The target is the septum formation inhibitor MinC from Pseudomonadota.

Target sequence: MESARAAGLAAAPDAPPARAEAPAAEVREVVREVVHEVEVVREVPVAGPGTVVVDKPLRSGQQVYARGADLVVMAVVSFGAEVIADGNIHVYAPLRGRAIAGARGNTEARIFSTCLEPQLVSIAGIYRTTETELPDNVRGKPAQVRLDGEKLLFEPLA

Starting minibinder: GEYRLSREELERAIREALERLERNPNPNVRRNARRARRRLERAGVSDELLRRMLRALRRARDEDDAVYLQQILYHFHEALDRVAREARRRQ

All structures, and all verdicts on whether binding rises, falls or holds, are computed rather than measured.

## Round 1

Does H77F, at a binder histidine that rests against and hydrogen-bonds to target Y127, make a better or a worse binder?

A better one, by prediction, and it becomes the incumbent, the best design so far. F77 keeps the Y127 packing without the hydrogen bond, suggesting that nonpolar contact suffices. The binder shifts, its R88 gaining a salt bridge to target E131 and its H75 losing packing against target E82.

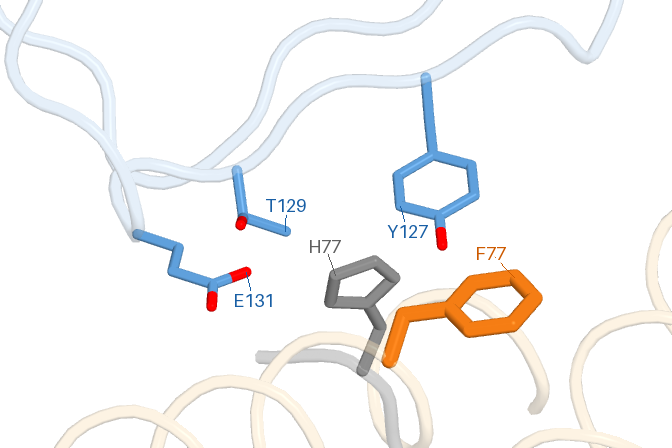
H77F near target Y127, T129 and E131, with the old side chain gray, the new one orange and target residues blue. Here and below, any dashes link polar atoms that lie close in one sampled model; the description keeps to bonds found in a majority of the models.

## Round 2

Binder Q70 grazes target G125, while binder D81 hydrogen-bonds to target T129 beside the like-charged E131. How does Q70N+D81E affect the favourability of binding?

It is predicted to go down, so the incumbent stays. N70 makes no steady contact, and E81 keeps the aspartate's partners, charge conflict included. The contacts do not clearly explain the loss.

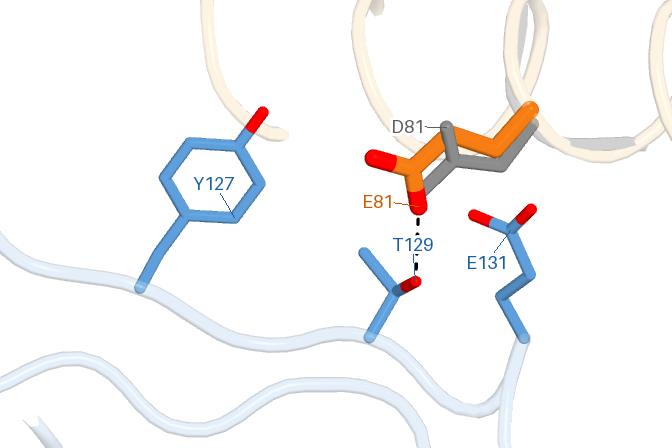
D81E, overlaid near target Y127, T129 and E131.

## Round 3

Binder N24 sits in a loop without steady target contact, and F77 leans on target Y127. Does N24Q+F77M compromise binding?

No, predicted binding roughly matches the incumbent, which is retained. Q24 remains unengaged and M77 still meets Y127, so an aromatic ring appears dispensable here.

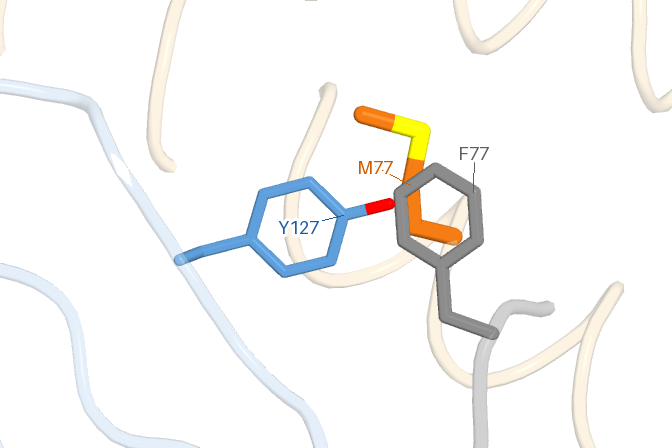
F77M beside target Y127.

## Round 4

Binder E78 lies against target L120 and forms a salt bridge with target R98. Further along helix 4, R85 brushes target T130 and E131, and R88 pairs with the latter. Keep or toss E78A+R85K+R88M?

Toss; modelled binding worsens. A78 scarcely reaches R98, M88 disengages, and binder H75 loses its hydrogen bond to target E82. The lost salt bridges probably outweigh new hydrogen bonding from K85 to T130 and packing of binder R82 against target F79.

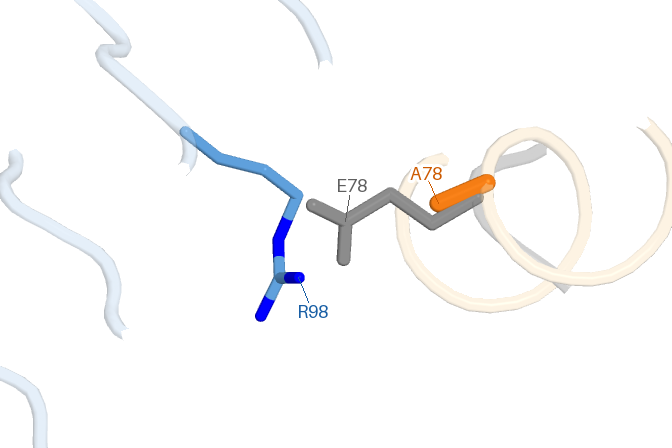
E78A, overlaid beside target R98.

## Round 5

Binder N32 hydrogen-bonds to the backbone of target G125. Binder Y74 nestles among target I100, L120, S122 and Y127, hydrogen-bonding to S122, and binder F77 also touches Y127. Does N32D+Y74K+F77V bring stronger binding?

No, predicted binding weakens sharply, and no reliable pose emerges. Placing lysine against a largely hydrophobic patch is a plausible cause, though the mutations cannot be separated.

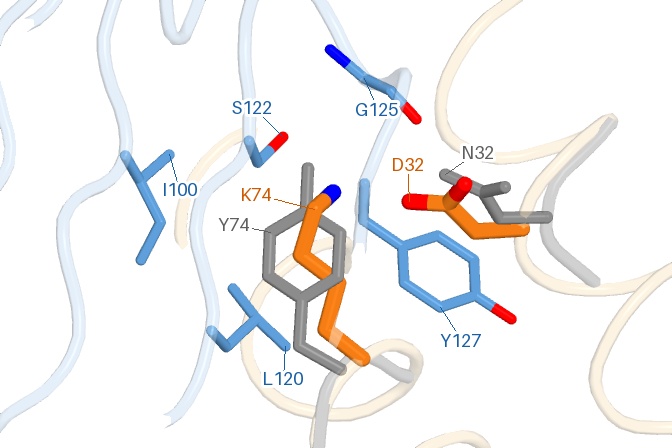
Y74K+N32D, overlaid near target I100, L120, S122, G125 and Y127.

## Round 6

The binder's loop residue D65 forms salt bridges with target R67 and R104. Its E78 pairs with target R98, and its D81 contacts target T129 and E131. Is the binder better or worse with D65Q+E78S+D81Y?

Far worse, in a prediction that cannot place it with confidence. Removing acids that face the target's arginines probably contributes.

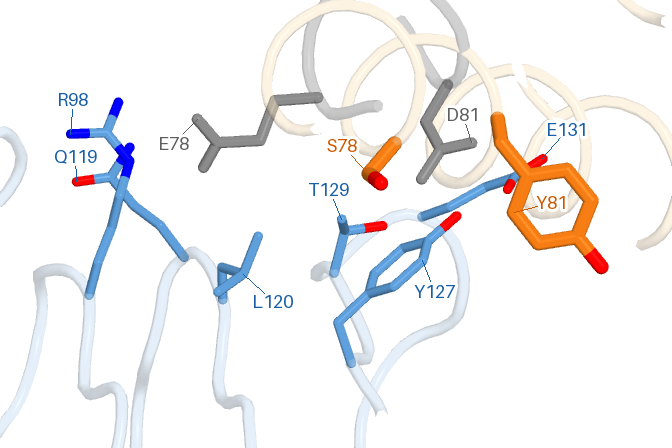
D81Y+E78S, overlaid near target R98, L120, T129 and E131.

## Round 7

E78Q alone neutralises the binder glutamate that touches target L120 and bridges to target R98. What happens to the favourability of binding?

It falls in the model. Q78 still touches and hydrogen-bonds to R98, but the salt bridge and L120 contact are gone. Because glutamine is nearly the same size as glutamate, the charge seems to matter.

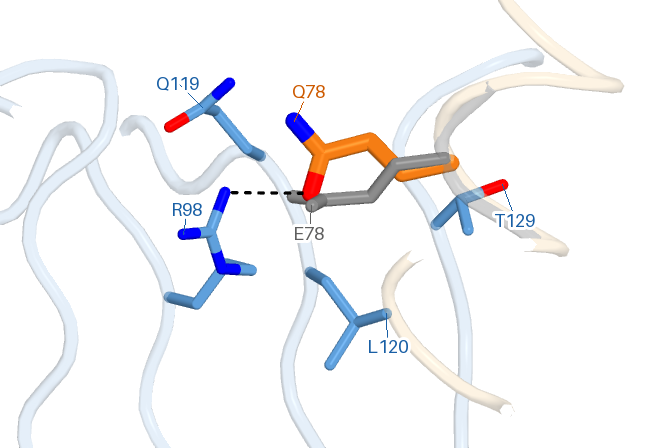
E78Q, overlaid near target R98, Q119 and L120.

## Round 8

Binder R39 skims target Y127, binder F77 rests on it, and binder D81 meets target T129 and E131. Does R39Y+F77L+D81K compromise binding?

Yes, severely, according to the prediction. Lysine might seem a natural partner for E131, but this combination yields no trustworthy pose, leaving the cause unresolved.

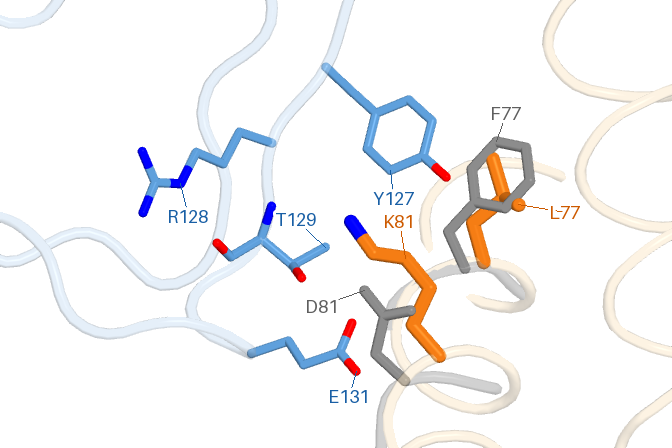
D81K+F77L, overlaid near target Y127, T129 and E131.

## Round 9

Binder R35 only grazes target Y127, whereas binder V67 tucks against target Y65, A103 and R104. Is R35W+V67A one to keep or toss?

Toss; computed binding is much worse and the pose uncertain. Alanine may underfill the valine's site, though the bulky tryptophan could also interfere.

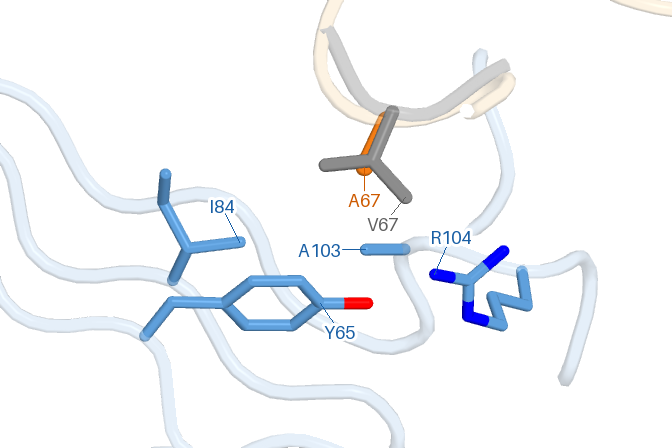
V67A, overlaid near target Y65, I84, A103 and R104.

## Round 10

Binder R35 and A84 lightly touch target Y127 and E131, respectively, while binder Y74 covers the patch around target I100 and S122. Does R35Y+Y74Q+A84Y strengthen binding?

No, it is expected to weaken greatly, with no dependable pose. As in round 5, losing the Y74 ring is a likely contributor, but neither round isolates it.

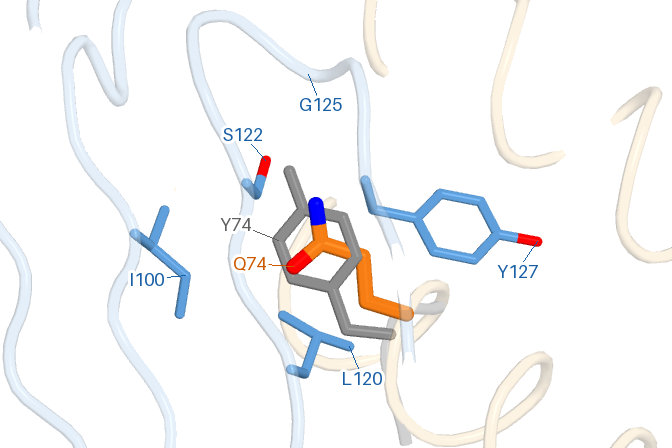
Y74Q, overlaid near target I100, L120, S122 and Y127.

## Round 11

Binder V67 sits against target Y65, A103 and R104, and Q71, a helical turn away, meets target I84. Would V67I+Q71K make a better or a worse binder?

A far worse one, by prediction, with its placement in doubt. A charge beside hydrophobic I84 may be costly, or isoleucine may crowd the valine's site.

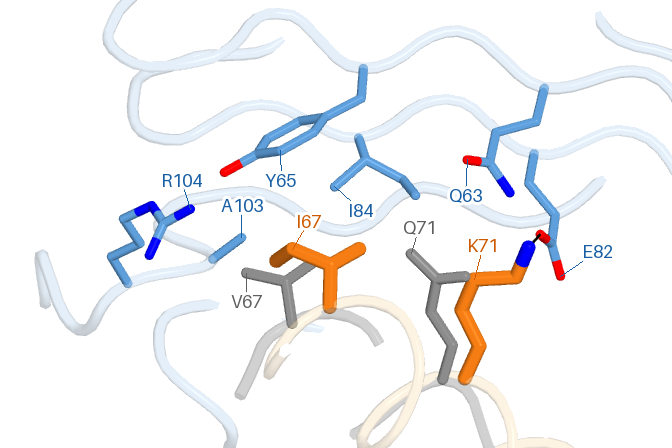
Q71K+V67I near target Y65, E82, I84, A103 and R104.

## Round 12

Binder H75 hydrogen-bonds to target E82 and lies against target R98, while binder F77 contacts target Y127. How does the favourability of binding respond to H75N+F77Y?

It drops steeply in the calculation, which finds no convincing pose. Asparagine may be too short to replace the histidine, and the tyrosine's hydroxyl may also fit poorly.

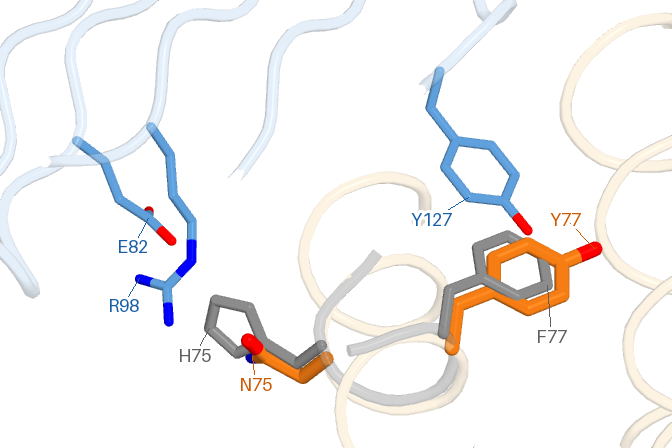
H75N+F77Y, overlaid near target E82, R98 and Y127.

## Round 13

Binder N28 touches target G125 and hydrogen-bonds to the backbone of target A124. Binder Q70 brushes the same glycine, and Q71 meets target I84. Does N28Q+Q70N+Q71L compromise binding?

No, it is a predicted improvement, and these mutations join H77F in the incumbent. L71 reaches both I84 and I100 of the target, Q28 keeps only the G125 contact, and N70 has no steady partner. As the pose shifts, binder Y68 gains packing against target Y65, while binder R31 loses its hydrogen bond to the G125 backbone. Matching leucine to the isoleucines plausibly helps, although it is not tested alone.

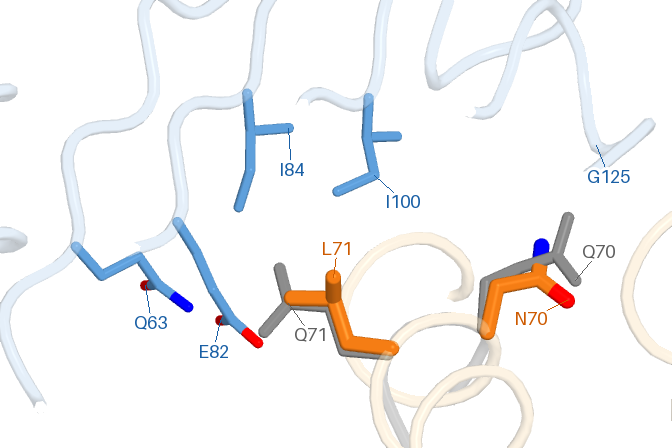
Q71L+Q70N near target I84, I100 and G125.

## Round 14

Binder Q28 rests on target G125, binder D65 pairs with target R67 and R104, and binder E78 with target R98. Keep or toss Q28L+D65Y+E78Y?

Toss; predicted binding is far poorer, with no credible pose. Tyrosines cannot replace the salt bridges, which probably accounts for some of the damage.

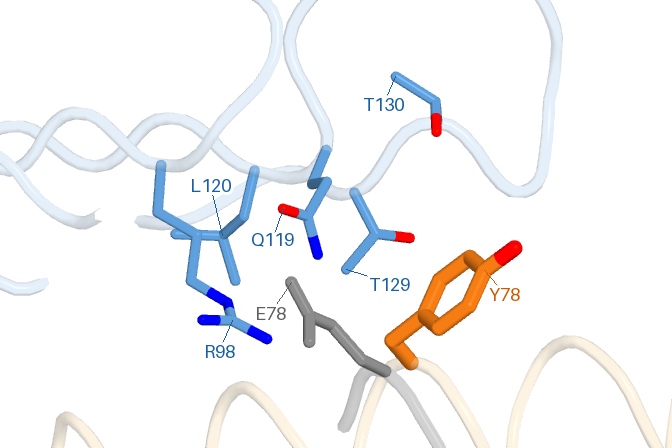
E78Y, overlaid near target R98, Q119 and L120.

## Round 15

Binder Q28, in helix 2, touches target G125, whereas R52, in helix 3, has no steady target contact. Does Q28Y+R52A bring stronger binding than the incumbent's?

Yes, stronger binding is predicted, and both mutations are carried forward. In a shifted pose, Y28 spreads across target A124, G125 and I126, while A52 stays out of contact. A flat ring likely suits the backbone that glycine leaves exposed, though R52A may contribute indirectly.

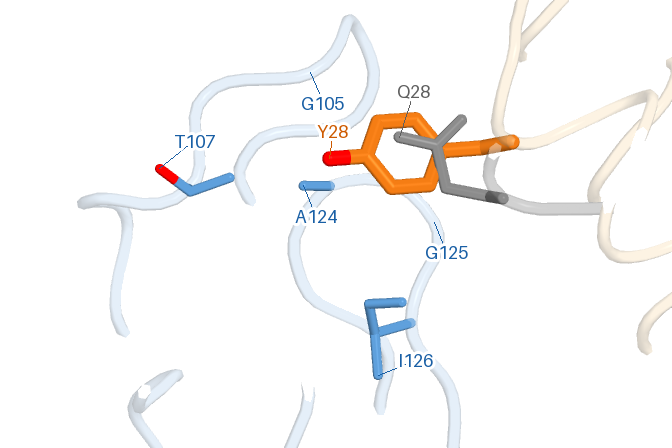
Q28Y beside target A124, G125 and I126.

## Round 16

Binder A60 and D62 have no steady target partners, and binder Y68 now only skims target R5 and R67. Does A60F+D62M+Y68M leave a better or a worse binder?

A much worse one in the model, without a reliable pose. The old contacts do not explain this; the binder's own fold may be disturbed.

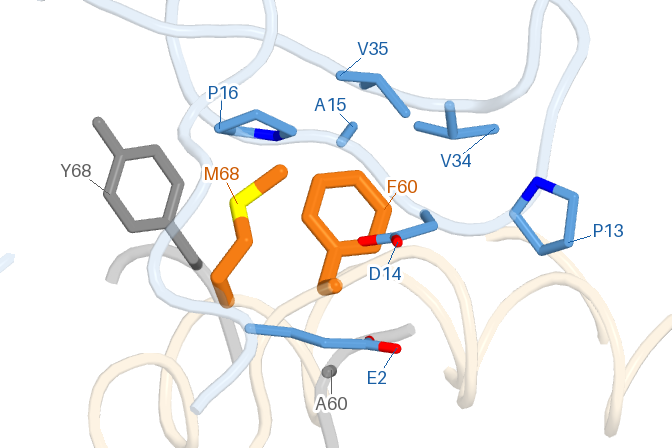
Y68M+A60F, overlaid near target P13, A15 and V34.

## Round 17

Binder R59 makes no lasting target contact, but H75 now hydrogen-bonds to both target E82 and R98. What does R59A+H75L do to the favourability of binding?

It is predicted to plunge, and the pose becomes uncertain. Leucine's side chain cannot hydrogen-bond to these charged partners. That reading fits round 12, though both rounds include another mutation.

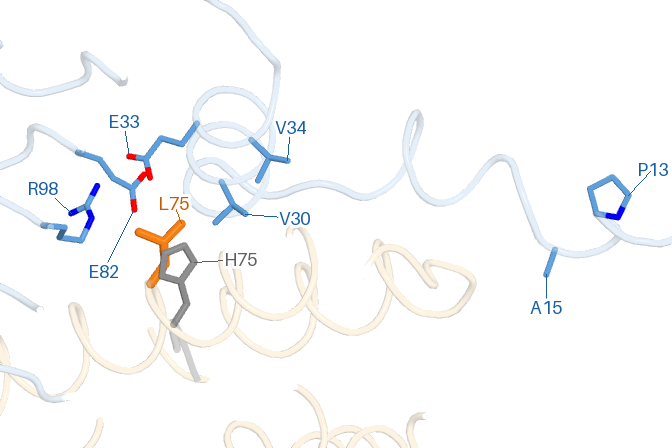
H75L near target E82 and R98.

## Round 18

N32Y replaces the binder asparagine that hydrogen-bonds to the backbone of target G125. Does it compromise binding?

Yes, the computed loss is large, and no dependable pose remains. This lone mutation suggests that a bulky ring cannot stand in for the small amide so close to the target's backbone.

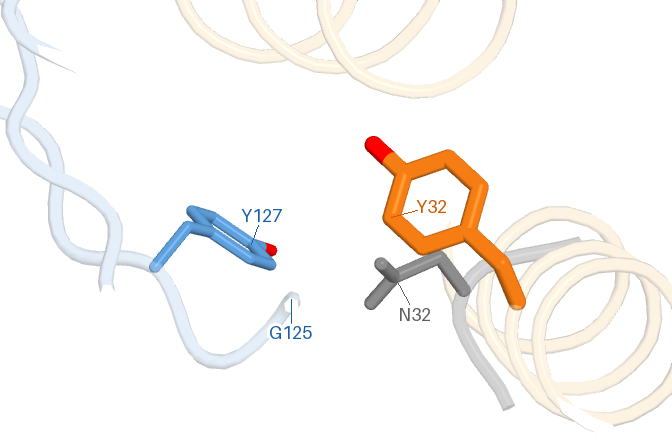
N32Y, overlaid near target G125 and Y127.

## What does this target want from a binder?

The best design carries N28Y+R52A+Q70N+Q71L+H77F. It is predicted to bind far better than the start, with a confidently modelled interface.

Final sequence: GEYRLSREELERAIREALERLERNPNPYVRRNARRARRRLERAGVSDELLRAMLRALRRARDEDDAVYLNLILYHFFEALDRVAREARRRQ

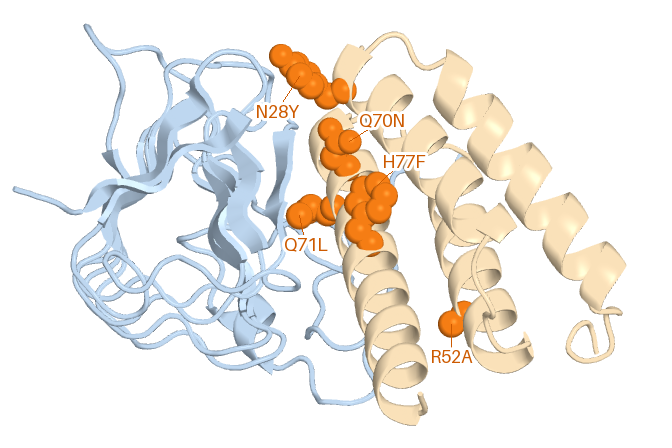
The final complex, with the target pale blue, the binder pale orange and side chains that differ from the start as orange spheres.

The predictions favour a hydrophobic face on binder helix 4, laid against the target's strands. V67 meets target Y65, L71 meets target I84 and I100, and Y74 covers target I100, L120 and Y127 while hydrogen-bonding to S122. At binder position 77, phenylalanine and methionine serve about equally.

Beside that face, they favour polar partners: binder E78 for target R98, binder H75 for target E82 and R98, binder D65 for target R5, R67 and R104, and binder R88 for target E131. On helix 2, tyrosine at 28 and asparagine at 32 suit the target's G125 loop.

The clearest things to avoid are neutralising binder E78 and putting a bulky ring at 32, each tested alone. Combined mutations also argue against lysine at binder positions 71 or 74, resizing V67, and replacing D65 or H75.